The patch of neocarzinostatin covered by this minibinder is built mostly from β-strands, with a short helical turn and some loops alongside. It offers phenylalanine and proline rings to lean against, glycines that leave the backbone accessible, and a few charged side chains.

Target sequence: MLKKLIGASALALALATTLQSPATADASMTVTPSTGLTDGQVVQAAVSGLNPGTTYRLGQCAEVEPGKFACSFPDIVEGQADAGGNFSTPLTVRATFPGVLFDGTAWGTVDCKVHSCEVGIGDLDLNHAADVPISFQ

The 93-residue starting binder: MSEVFELIEEVGEELGYSEVDIITFIGMVEYIYATGDVDGVMDFFASYFNEEQVKRNIKFAKKALEKPEGDEELREILEKMLEILERHLKAMQ

In the starting model, the binder met this surface mainly through its second and third helices. Helix 2 ran from the target's R57, past F73 and P74, to the strand around A106, while helix 3 lay over the target's F97 and P98. Each variant carried one swap made on the running best, which at first was the starting design. Every structure and every effect on binding described here was computed, and none was measured.

The first variant was Y31→S, on helix 2. The binder's tyrosine had rested against the target's P98, A106 and G108 and hydrogen-bonded to the backbone of G99 and G108. The binder was predicted to be far looser than the running best. It could no longer be placed reliably on the target, probably because serine is much too small to cover the surface that the ring had occupied.

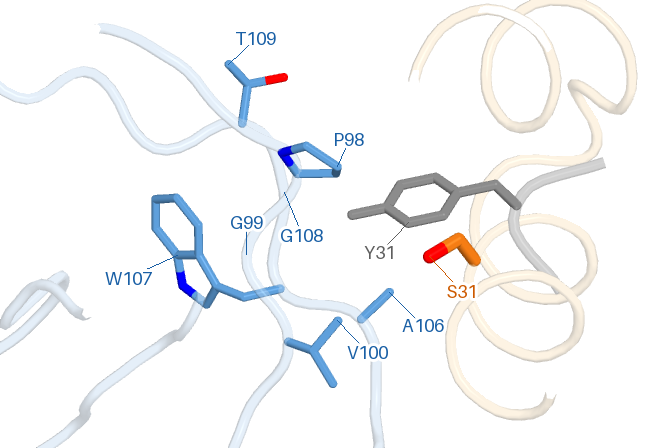
Y31→S near the target's P98, G99, A106 and G108, with the old side chain in gray, the new one in orange and target residues in blue. These views use one predicted model apiece and draw its polar contacts as dashes; a bond that most other predictions lack is treated as absent in the text.

I23→K changed another helix 2 residue, an isoleucine that sat against the target's F73 and F102. This binder was a much weaker predicted hit than the running best, with no dependable bound arrangement. A charged side chain is costly to bury, which may have made lysine a poor partner for the two phenylalanines.

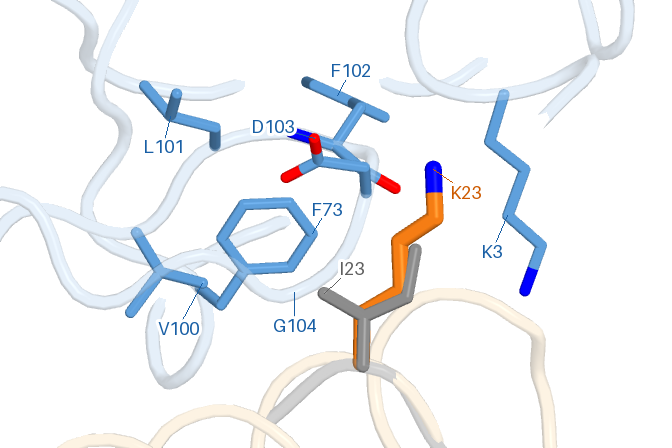
I23→K laid onto the earlier design's pose, beside the target's F73 and F102.

Y31→Q put glutamine in place of the ring that lay on the target's P98, A106 and G108. The computed verdict was a severely impaired binder, and its position on the target was uncertain. Glutamine reaches further than serine and can form hydrogen bonds, but a flexible polar chain was apparently no substitute for a flat ring.

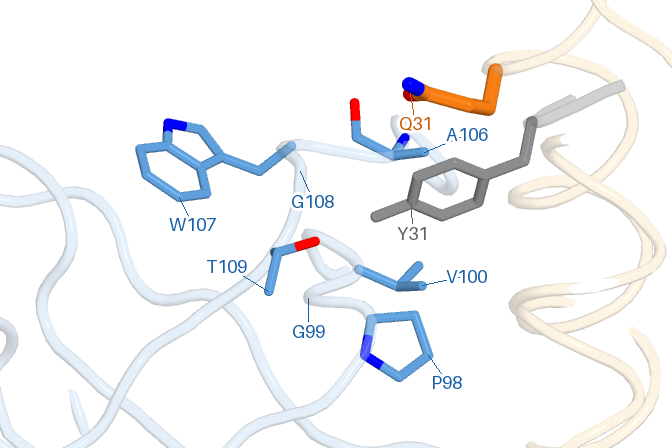
Y31→Q with the target's P98, G99, A106 and G108.

I23→F brought an aromatic side chain to the spot where isoleucine met the target's F73 and F102. When it was modeled, the complex was strongly destabilized relative to the running best, and no trustworthy pose emerged. Pairing rings with rings can work well, but hydrophobicity alone was not enough here. The larger, rigid phenylalanine may not have fitted the available space.

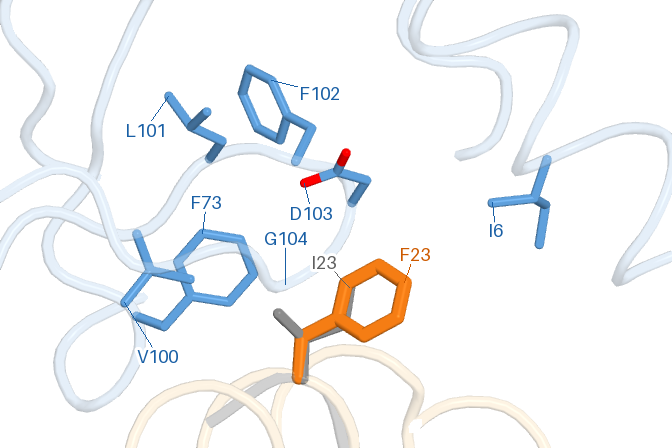
I23→F with the target's F73, V100 and F102.

Y31→V exchanged the tyrosine over the target's P98, A106 and G108 for a small, branched hydrophobic residue. The expected effect on affinity was highly detrimental, and the prediction gave no clear binding mode. Valine is nonpolar, but it probably lacked the reach and the broad face needed to lie across these residues.

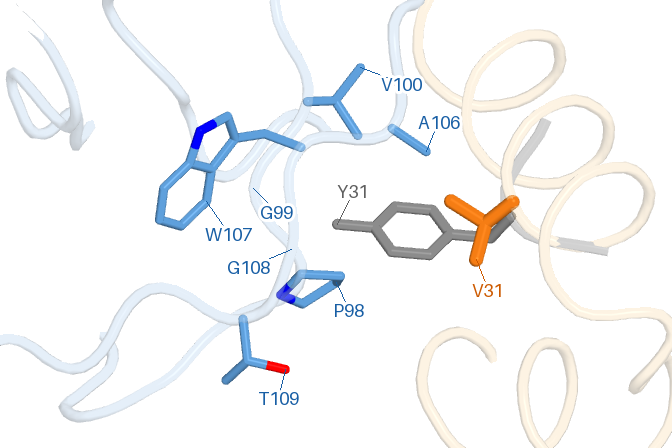
Y31→V laid onto the earlier design's pose, near the target's P98, A106 and G108.

Y31→W enlarged the ring at that same contact, where tyrosine had also bonded to the target's backbone. The binder was computed to be much looser than the running best. With no reliable complex to inspect, the reason is a guess, but tryptophan's fused rings may have been too wide for the site.

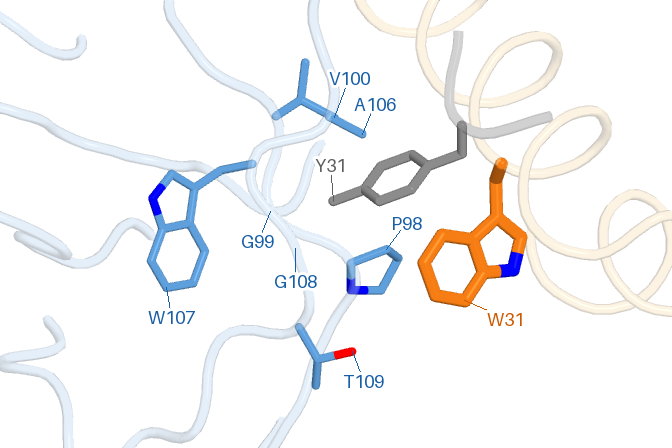
Y31→W with the target's P98, G99, A106 and G108.

I23→N kept roughly the size of the isoleucine facing the target's F73 and F102 while making it polar. The result was a far weaker predicted hit than the running best, again without a convincing placement. Taken with lysine and phenylalanine, this suggested that position 23 needed both a nonpolar surface and a compact shape.

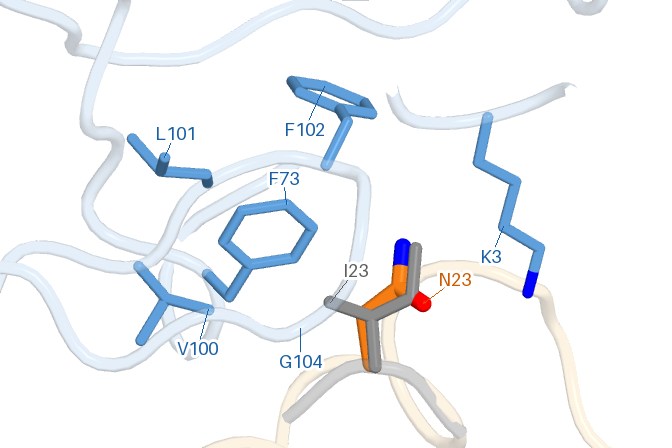
I23→N laid onto the earlier design's pose, next to the target's F73 and F102.

Y31→F removed only the tyrosine's hydroxyl, the group that had hydrogen-bonded to the target's G99 and G108. The predicted verdict was an improved binder, and this variant became the running best. The ring kept its contacts with the target's P98, A106 and G108 and now also pressed against G99 and V100. The hydrogen bonds had therefore been dispensable. What the site seemed to favor was a six-membered aromatic ring, which perhaps settled more snugly without a hydroxyl to accommodate.

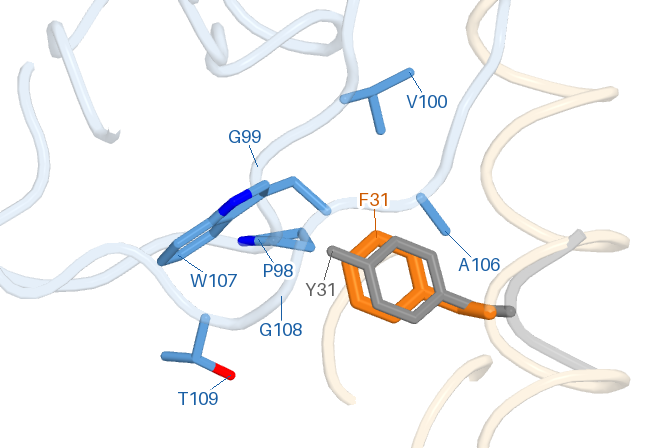
Y31→F among the target's P98, G99, V100, A106 and G108.

With F31 carried forward, F5→R altered a helix 1 phenylalanine that only grazed the target's D103 and G104. In the model, the stability of the complex was essentially unaffected, and the swap was not kept. The arginine hydrogen-bonded to the target's T105 and the backbone of D103, and the binder's E30 came to rest on the target's A106. Polar contacts at the rim of an interface compete with water, which may be why these added so little.

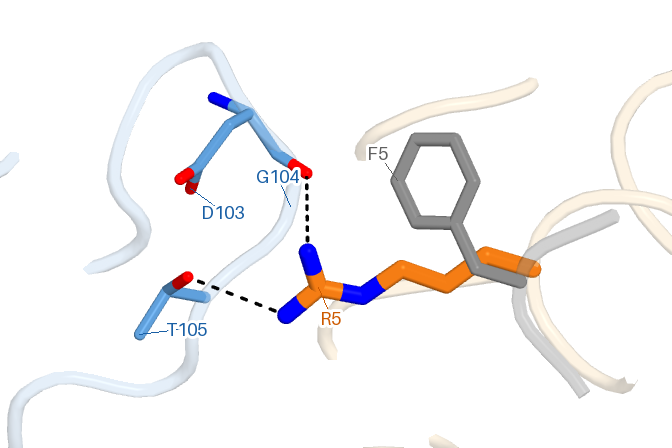
F5→R beside the target's D103, G104 and T105.

E30→S shortened a helix 2 glutamate that had made only glancing contact with the target's G104 and A106. The predicted effect on affinity was beneficial, so S30 joined F31 in the running best. Serine fitted against the target's T105 and A106 and hydrogen-bonded to the backbone of A106. Elsewhere, the binder's F5 settled onto the target's G104, while its I23 lost contact with F102. A short polar side chain plausibly let the helix approach this strand and pair with its exposed backbone.

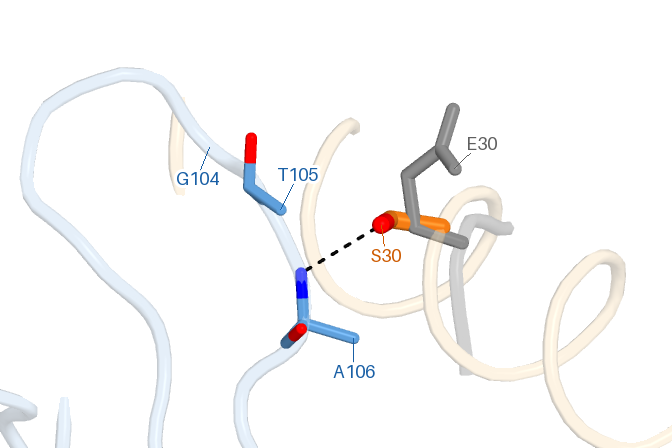
E30→S alongside the target's G104, T105 and A106.

T24→I replaced a helix 2 threonine that leaned on the target's P74. The binder was predicted to be far looser than the running best, and threonine stayed. Isoleucine touched the target's F73 as well as P74, but the binder's F5 came away from G104 and its F31 from V100. In this version of the binder, the extra bulk may have shifted the helix, gaining a local contact at the expense of more distant ones.

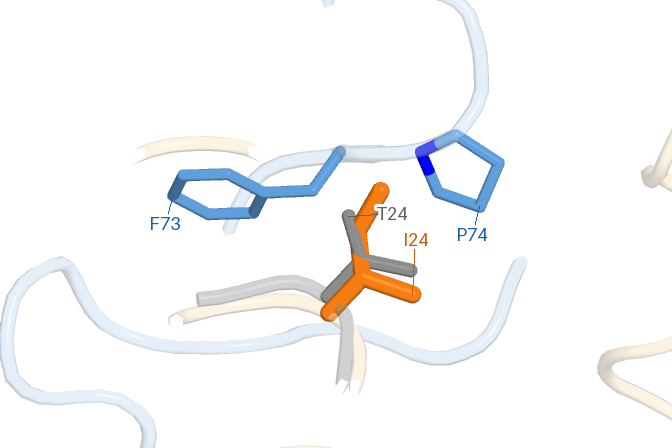
T24→I with the target's F73 and P74.

On helix 3, F45→V trimmed a phenylalanine that covered the target's P98 and V100. This was a much weaker computed hit than the running best, and its bound position could not be established. Valine probably fell short of that nonpolar patch, although poorer packing within the binder itself could also have contributed.

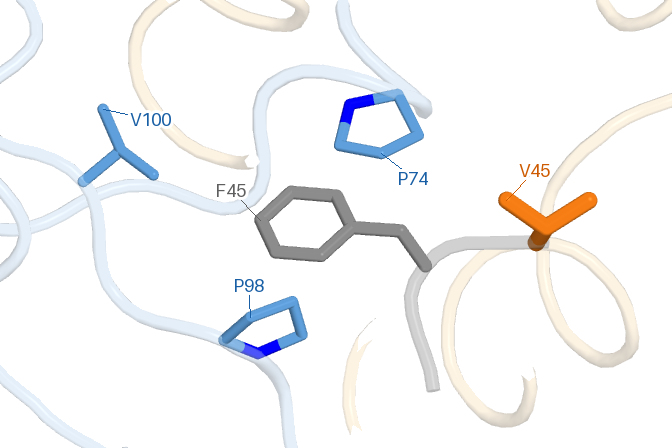
F45→V laid onto the earlier design's pose, near the target's P74, P98 and V100.

I26→K placed a lysine on helix 2 where isoleucine had touched the target's G104. The modeled verdict was an improved binder, and K26 was carried forward with S30 and F31. Lysine kept the contact with G104, and the backbone of the binder's neighboring G27 gained a hydrogen bond to the backbone of that same glycine. Losing isoleucine's branch close to the helix may have let the two main chains draw together. The target's acidic D103 was nearby, but no salt bridge to it appeared.

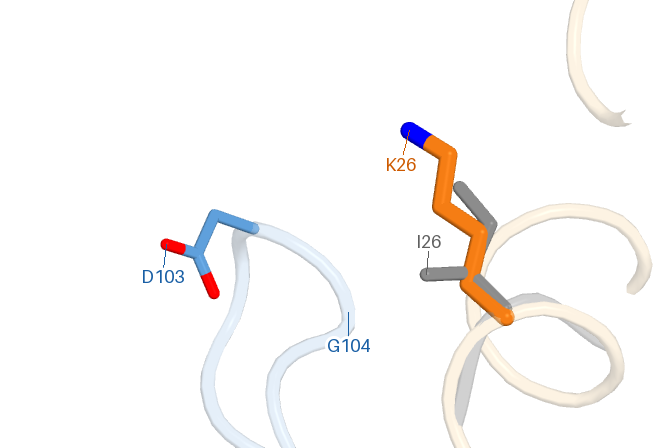
I26→K next to the target's D103 and G104.

F44→E introduced a negative charge on helix 3, replacing a ring that in the running best lay against the target's F97, P98 and T109. When this swap was modeled, the complex was stabilized, and the variant became the running best. Glutamate retained only the contact with P98. The binder's F45 gained the target's P74 and lost V100, and its V20 parted from the target's F73. These contacts do not readily explain the gain, though a partly exposed position might simply suit a polar residue.

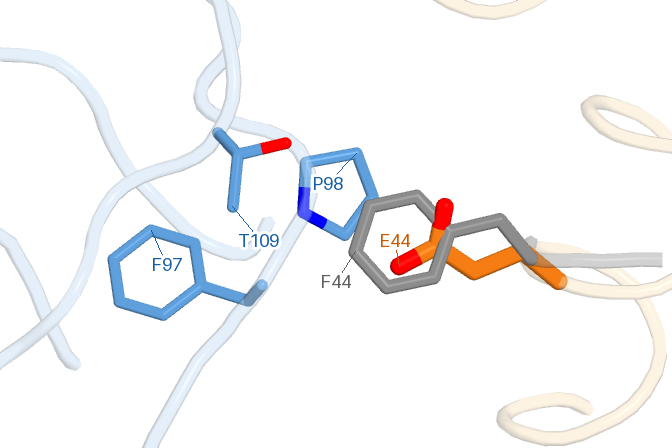
F44→E with the target's F97, P98 and T109.

F5→S removed the helix 1 ring, which by now rested on the target's G104 and T105. No real effect on affinity was predicted, and the running best kept its phenylalanine. Serine merely brushed the target's D103. Since arginine had also made little difference here, position 5 appeared to contribute little to the interface.

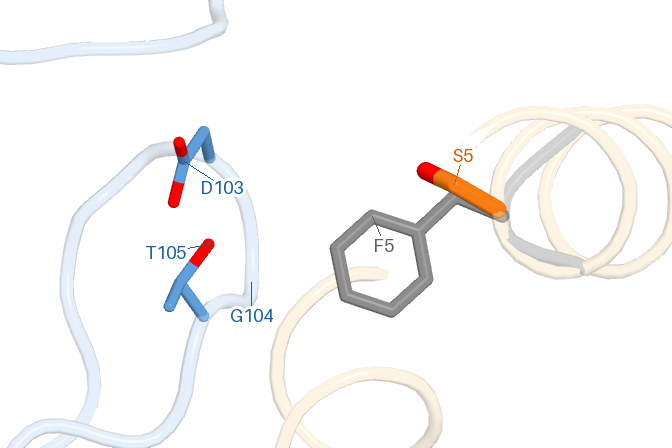
F5→S near the target's D103, G104 and T105.

T24→I was then made on the binder that also carried K26 and E44, where threonine still sat against the target's P74. The binder was predicted to be on par with the running best, so the swap was not adopted. Isoleucine again reached both F73 and P74, but this time the binder's F5 and F31 held their contacts, and its F45 regained the target's V100. The intervening swaps may have changed the fit enough to make room for it, though their separate roles were not tested. The cost of a swap can evidently depend on the rest of the design.

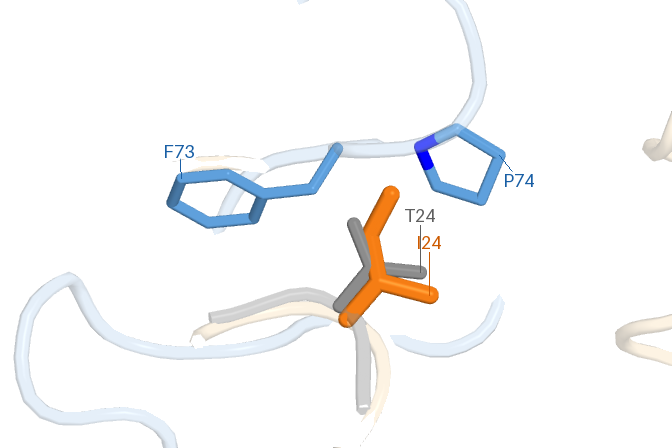
T24→I in the binder carrying K26 and E44, with the target's F73 and P74.

The best design overall was the starting binder with I26→K + E30→S + Y31→F + F44→E. It ranked far above the start in predicted binding, and its interface was modeled with confidence.

Its sequence: MSEVFELIEEVGEELGYSEVDIITFKGMVSFIYATGDVDGVMDEFASYFNEEQVKRNIKFAKKALEKPEGDEELREILEKMLEILERHLKAMQ

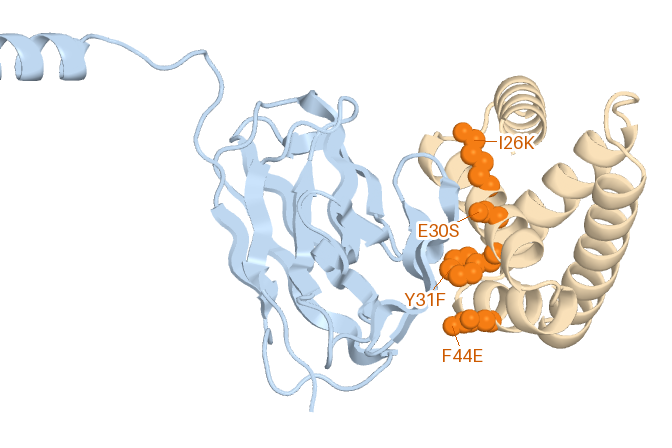
The whole final complex, with the target in pale blue, the binder in pale orange and the side chains that differ from the start as orange spheres.

Against this target, the predictions favored well-fitted hydrophobic side chains at binder positions 23, 31 and 45. Position 31 did best with phenylalanine, lying across the target's P98, G99, V100, A106 and G108. Tyrosine was workable there, while serine, glutamine, valine and tryptophan were heavily penalized. Position 23 favored isoleucine against the target's F73 and F102 over charged, polar or aromatic replacements, and position 45 favored keeping its ring on the target's P98 over shrinking to valine.

Along the target's strand from G104 to A106, the predictions favored residues compatible with hydrogen bonding to its backbone: a small serine at binder position 30, and an unbranched lysine at 26 next to G27. Position 44 did better with glutamate than with phenylalanine, and position 5 tolerated both replacements. Threonine was the safer choice at 24, where isoleucine was neutral at best. The final model also retained a salt bridge from the binder's E19 to the target's R57, with V20 packed beside it, and the binder's Y48, F49 and Q53 gathered around the target's P74, although no swap tested these. Above all, the predictions argue against changing the size or shape of the hydrophobic anchors, and against assuming that an added contact makes a better binder.